Interviewer: The target is uroporphyrin-III C-methyltransferase, and the binder is a nanobody.

The target sequence is: MIYIKRIYDKYTPEEGFRVLVERLWPRGISKEKAHIDLWMKDIAPSTELRKWFNHEDEKWEEFVKRYTIELSGNEEIGKLKELVKEHTKVTFVYSARNVEHNSAVALKNIVESIDSHIS

The starting nanobody is: QLQLVESGGGLVQAGGSLRLSCTASGSIPPDGWFRQGPGKEREFVAYISPVGGVTYYADSVKGRFTISRDNAKNTLYLQMNSLKSEDTAVYYCAAFDVSRGHLNNVWGKGTRVTVSS

Where do they meet?

Designer: Along a target helix carrying E62, K65, R66, T68 and I69, and along the target's C-terminal stretch from N109 onward. Numbering is sequential in each chain, with no antibody scheme. The structures and binding effects, however plausible, are computed rather than measured.

Interviewer: Call the best nanobody so far the parent sequence. Would N105M strengthen its grip on the target?

Designer: Yes, it strengthens predicted binding, and this variant becomes the parent sequence. Neither asparagine nor methionine makes a steady target contact here, so the contacts don't explain the gain.

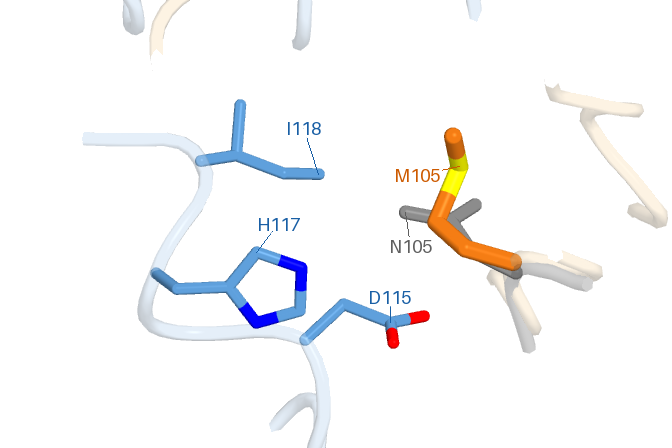
N105M is shown with target D115, H117 and I118, with the old side chain gray, the new one orange and target residues blue. In every panel, a dashed line is a polar contact in that particular model; the text follows the consensus of the predictions, so the two can differ.

Interviewer: What does Y47N/L103F do to affinity?

Designer: It lowers predicted affinity sharply. In the parent sequence, Y47 hydrogen-bonds to target E62 and lies against E62, K65 and I69, while binder L103 rests on target T68. The variant cannot be placed reliably. Asparagine may be too short or phenylalanine too bulky, but their effects can't be separated.

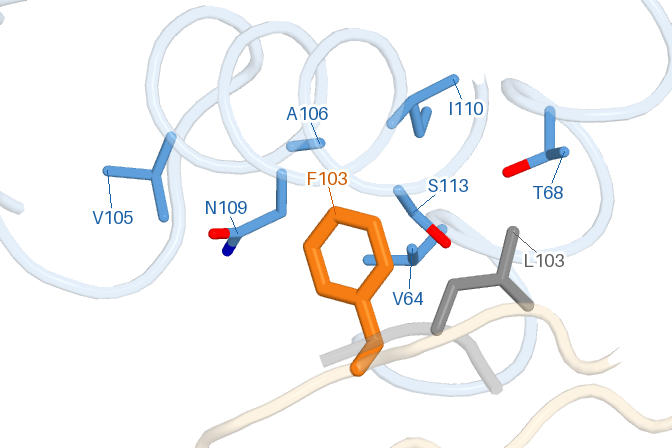
L103F is shown with target residues including T68, N109, I110 and S113.

Interviewer: Is Y47R/V98T a poorer binder than the parent sequence?

Designer: Yes, far poorer in the prediction, with no dependable bound structure. Arginine replaces the tyrosine ring with a positive charge near target K65. Threonine adds polarity where binder V98 meets target E61, V64 and K65. Either could contribute.

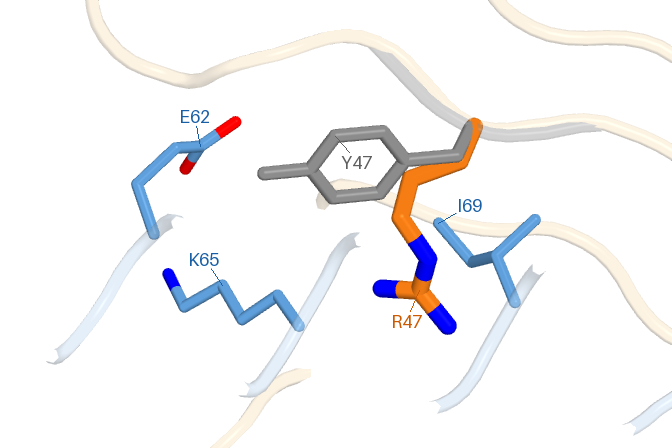
Y47R, laid onto the parent sequence's pose, is shown with target E62, K65 and I69.

Interviewer: Will V98I let the binder engage the target more strongly?

Designer: No, it is expected to engage about as strongly, so valine stays. Both side chains sit against target E61, V64 and K65, suggesting that the extra carbon fits but adds little.

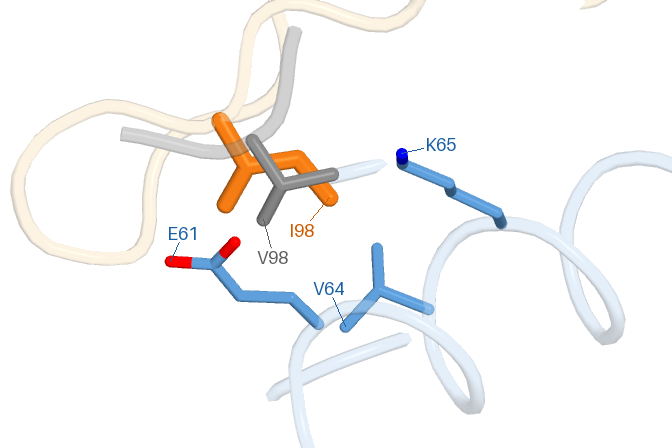
V98I is shown with target E61, V64 and K65.

Interviewer: Would H102K tighten the grip?

Designer: No, predicted binding stays roughly where it is, and histidine remains. Its hydrogen bond to target N109 gives way to a glancing lysine contact, while binder W107 gains a hydrogen bond to target H117. The two may offset each other.

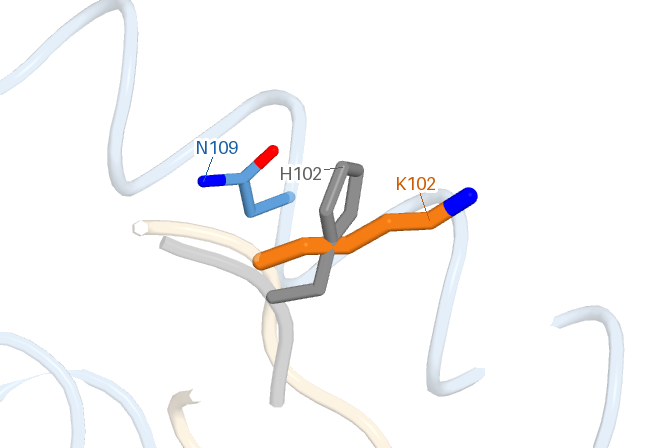
H102K is shown with target N109.

Interviewer: How does Y47D/G101K affect affinity?

Designer: Computed affinity drops steeply, and no reliable complex emerges. Aspartate puts a negative charge where tyrosine bonds to the acidic target E62. Binder G101 bonds through its backbone to target N109, an arrangement lysine might disturb. Neither change is isolated here.

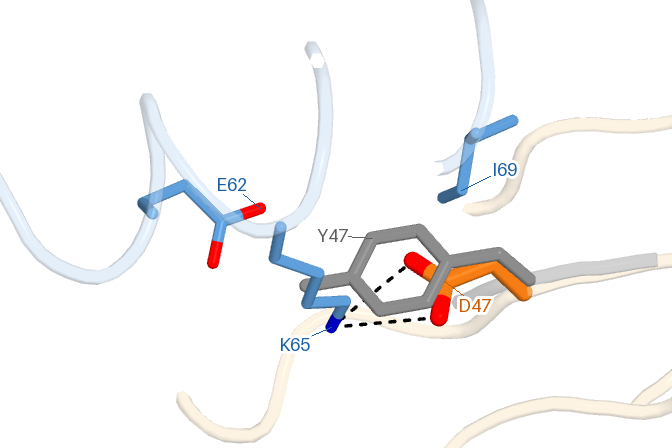
Y47D is shown with target E62, K65 and I69.

Interviewer: Is P50A/F96Y a poorer binder than the parent sequence?

Designer: Yes, it is predicted to be poorer and is dropped. Alanine loses proline's faint contact with target E62 and K65. Tyrosine keeps phenylalanine's contacts with target K65 and T68 but loses I69. Its hydroxyl may suit that nonpolar spot badly, though losing proline could also matter.

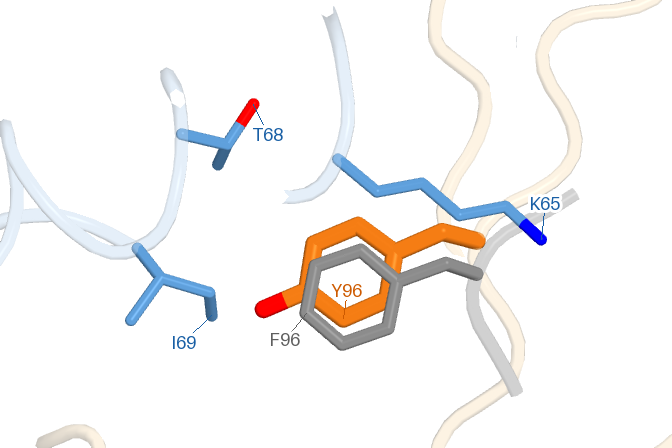
F96Y is shown with target K65, T68 and I69.

Interviewer: Will G52D/N104I make the binder engage more strongly?

Designer: Yes, far more strongly in the model, and both changes join the parent sequence. Neither old residue has a steady target contact. Binder D52 now forms a salt bridge with target R66, despite the like charge of E62 nearby, while binder I104 grazes target I114 and S116.

Elsewhere, binder Q1 gains a hydrogen bond to target S119, and binder Q3 meets target I118. Binder L103 leaves target T68 and gains a backbone hydrogen bond with target I114. The salt bridge and the added C-terminal contacts are both plausible contributors, so neither change takes sole credit.

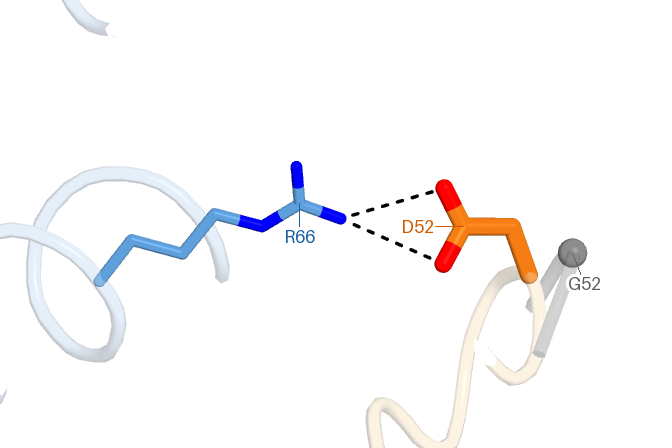
G52D is shown with target R66.

Interviewer: Would L103T strengthen the binder's hold?

Designer: No, it greatly weakens the predicted hold. Leucine nestles against target N109, I110 and S113. Threonine keeps only S113 and the backbone bond to target I114. Binder Q1 and K109 also lose their contacts with target S119 and I118, respectively. Backbone pairing apparently can't make up for a shorter, more polar side chain.

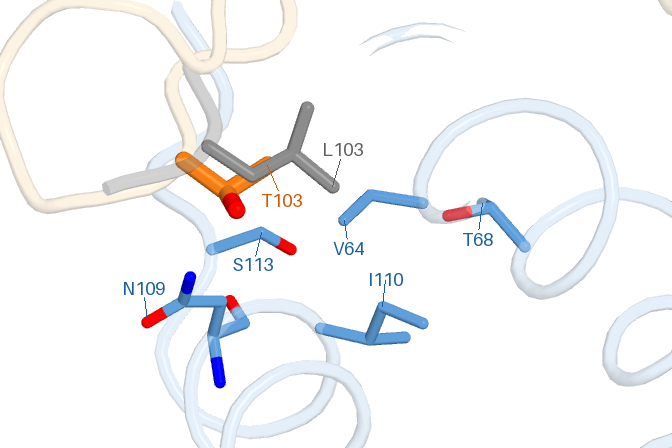
L103T is shown with target V64, T68, N109, I110 and S113.

Interviewer: What does Y47N/F96R do to affinity?

Designer: It lowers expected affinity severely, leaving no trustworthy bound arrangement. Both old rings lie on the target helix, binder Y47 over E62, K65 and I69, and binder F96 over K65 and T68. The pair of changes probably strips away that cover, and arginine may also repel target K65.

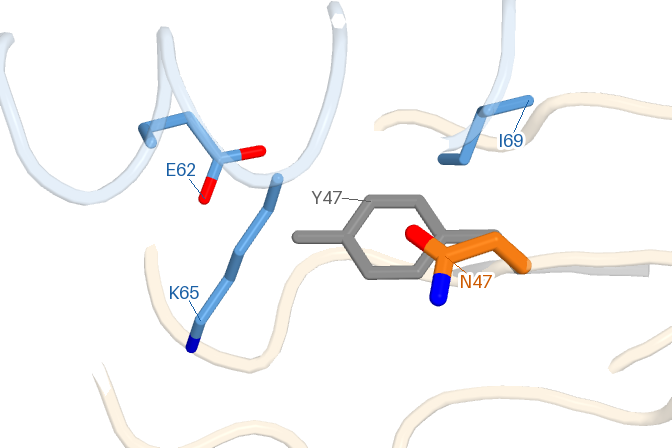
Y47N is shown with target E62, K65 and I69.

Interviewer: Does Y56V/L103K bind more poorly than the parent sequence?

Designer: Yes, much more poorly by prediction, and its placement is uncertain. Binder Y56 leans on target R66 and hydrogen-bonds to it, a bond valine's side chain cannot make. Lysine brings a charge to leucine's spot beside the nonpolar target I110. Either could be costly.

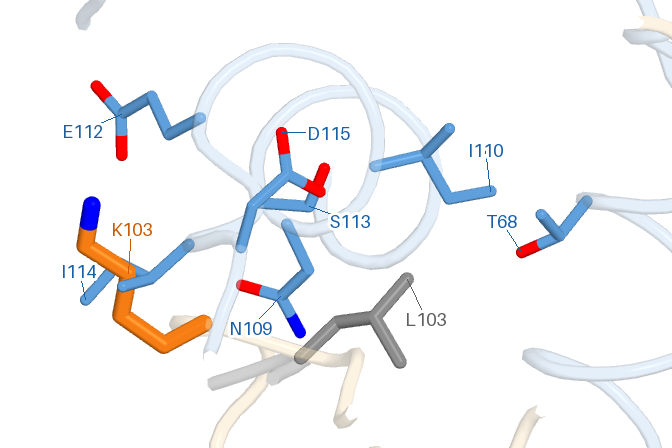
L103K, laid onto the parent sequence's pose, is shown with target residues including N109, I110, S113 and I114.

Interviewer: Will P50S/I104R give stronger engagement?

Designer: No, modelled binding is about as strong, so the parent sequence stands. Both positions only skim the target before and after, with serine near target K65 and arginine near target S113. Binder L103 regains target T68 and trades its backbone bond with I114 for one to S113, while binder Q1 and Q3 lose their C-terminal contacts. The changed positions seem tolerant.

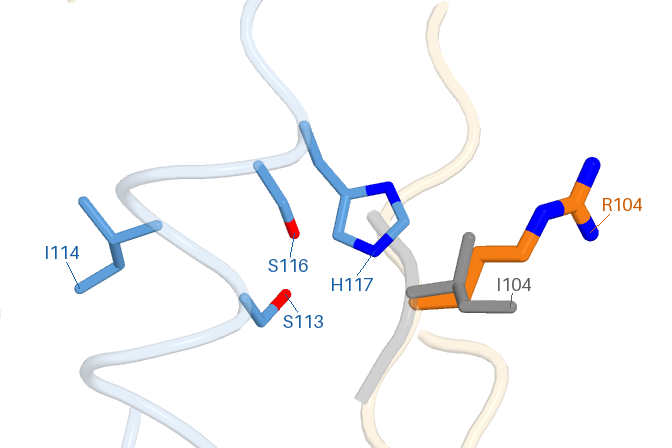
I104R is shown with target S113, I114, S116 and H117.

Interviewer: Would Y47I/P50S strengthen the grip?

Designer: No, the predicted grip is far weaker. Isoleucine reaches target I69 but loses the E62 hydrogen bond and the packing against E62 and K65. Serine, like proline, only brushes those two. Binder Q1 and Q3 lose their contacts again, and binder D52 no longer sits close to target E62. Since P50S is tolerated in the previous variant, losing tyrosine is the likelier cause, and hydrophobicity alone seems insufficient there.

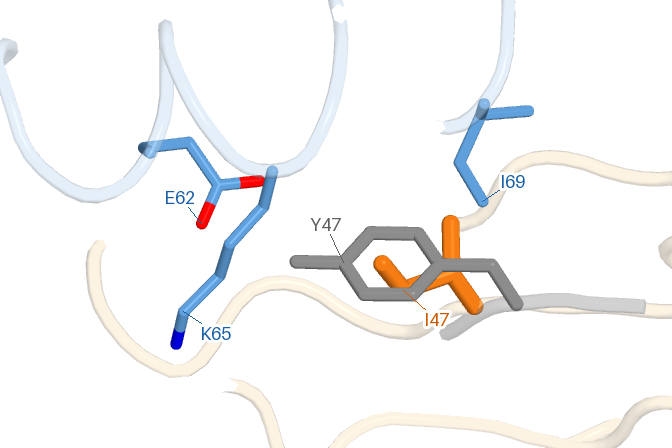
Y47I is shown with target E62, K65 and I69.

Interviewer: What does P50E/M105N do to affinity?

Designer: It raises predicted affinity, giving a new parent sequence. By now, binder M105 pairs its backbone with target I114 and S116. The restored asparagine keeps that pairing and adds hydrogen bonds to target S113 and D115. Binder E50 only grazes target K65, binder D31 gains packing against that lysine, and binder Q1 loses its bond to target S119.

Asparagine may be more useful now that this segment lies along the target strand, which would fit methionine's earlier advantage. However, the glutamate could contribute too.

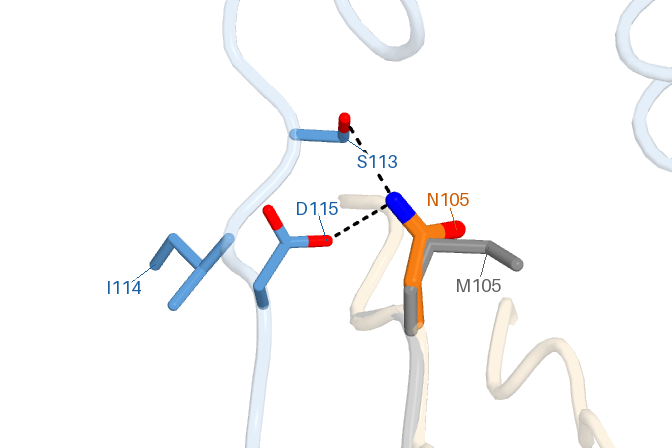
M105N is shown with target S113, I114 and D115.

Interviewer: Is V54K/S99H a poorer binder than this parent sequence?

Designer: No, it is predicted to be equivalent, and it isn't carried forward. Valine's light touch on target R66 becomes a like-charge encounter, and histidine loses serine's slight contact with target E61. Both positions may be peripheral enough to absorb this.

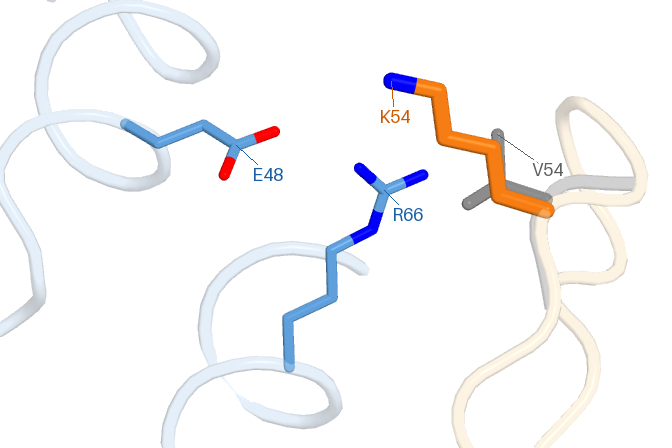
V54K is shown with target E48 and R66.

Interviewer: Will D31E/H102D let it engage more strongly?

Designer: No, less strongly in the prediction. Glutamate keeps aspartate's salt bridge and packing with target K65 but comes close to the negative E62. Binder D102 loses histidine's faint contact with target N109. Binder Y47 and F96 also lose packing against target K65 and T68, respectively. The longer acid may unsettle its neighbours, though the two changes aren't separated.

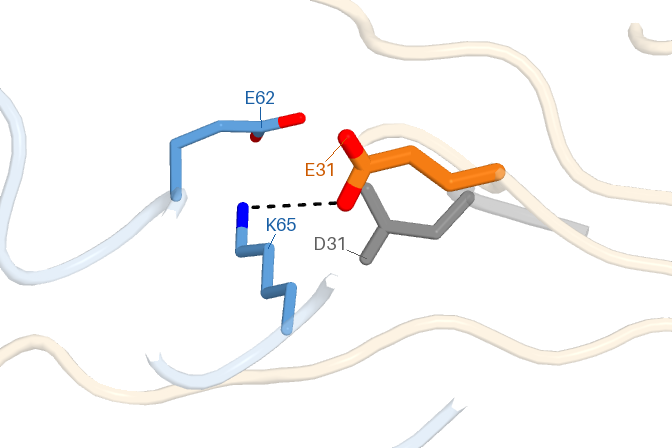
D31E is shown with target E62 and K65.

Interviewer: Would N105Y strengthen binding?

Designer: No, predicted binding is much weaker. Backbone pairing with target I114 and S116 survives, but the hydrogen bonds to S113 and D115 go, and the ring settles against target T68. Binder Y56 gains contact with target I69, while binder V98 loses target K65 and binder W107 loses its bond to target D115. Methionine also lacks asparagine's extra bonds, so the rigid ring's bulk probably adds to the cost.

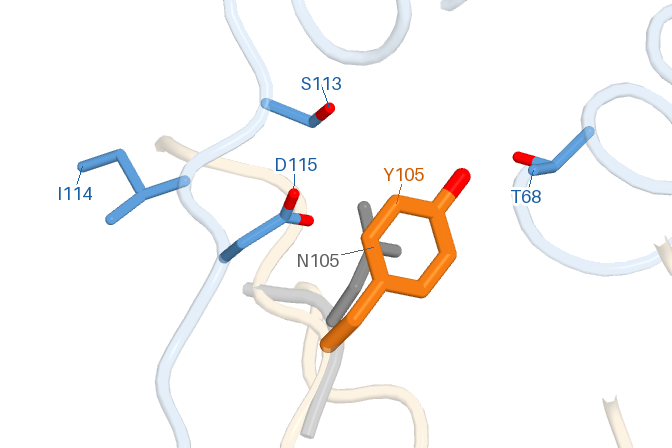
N105Y is shown with target T68, S113, I114 and D115.

Interviewer: Which design comes out best overall?

Designer: The one carrying P50E/G52D/N104I, with position 105 back at asparagine. It is predicted to bind far better than the start, with a confidently modelled interface.

Its sequence is: QLQLVESGGGLVQAGGSLRLSCTASGSIPPDGWFRQGPGKEREFVAYISEVDGVTYYADSVKGRFTISRDNAKNTLYLQMNSLKSEDTAVYYCAAFDVSRGHLINVWGKGTRVTVSS

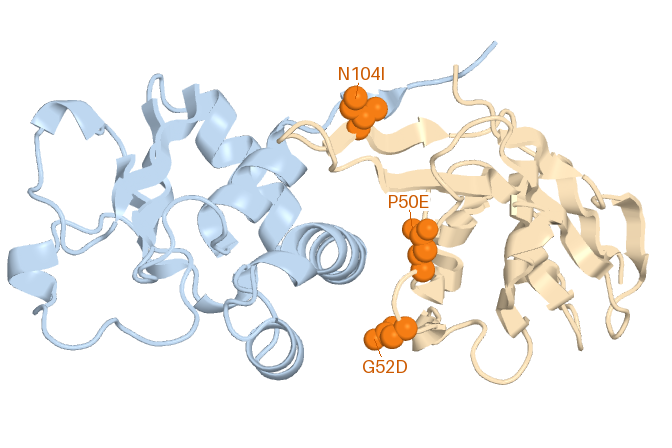
The final complex is shown with the target pale blue, the binder pale orange and side chains that differ from the start as orange spheres.

Interviewer: So what does this target want from a binder?

Designer: On the helix, the predictions favor aromatic cover from binder Y47 and F96, with the tyrosine also bonding to target E62. Around them, the favored design has aspartates at 31 and 52 pairing with target K65 and R66, and tyrosine at 56 against R66. Valine or isoleucine suits binder position 98.

At the C-terminal stretch, they favor leucine at binder 103 against target I110, backbone pairing with target I114 and S116, and, once that pairing forms, asparagine at binder 105 bonding to target S113 and D115. Binder W107 extends the pairing and lies against target H117.

Binder positions 50, 54, 99 and 104 appear more forgiving. The predictions argue against threonine at 103 and tyrosine at 105. From paired changes only, they also discourage replacing the rings at 47, 56 or 96, lengthening the acid at 31, or putting a charge or a large ring at 103.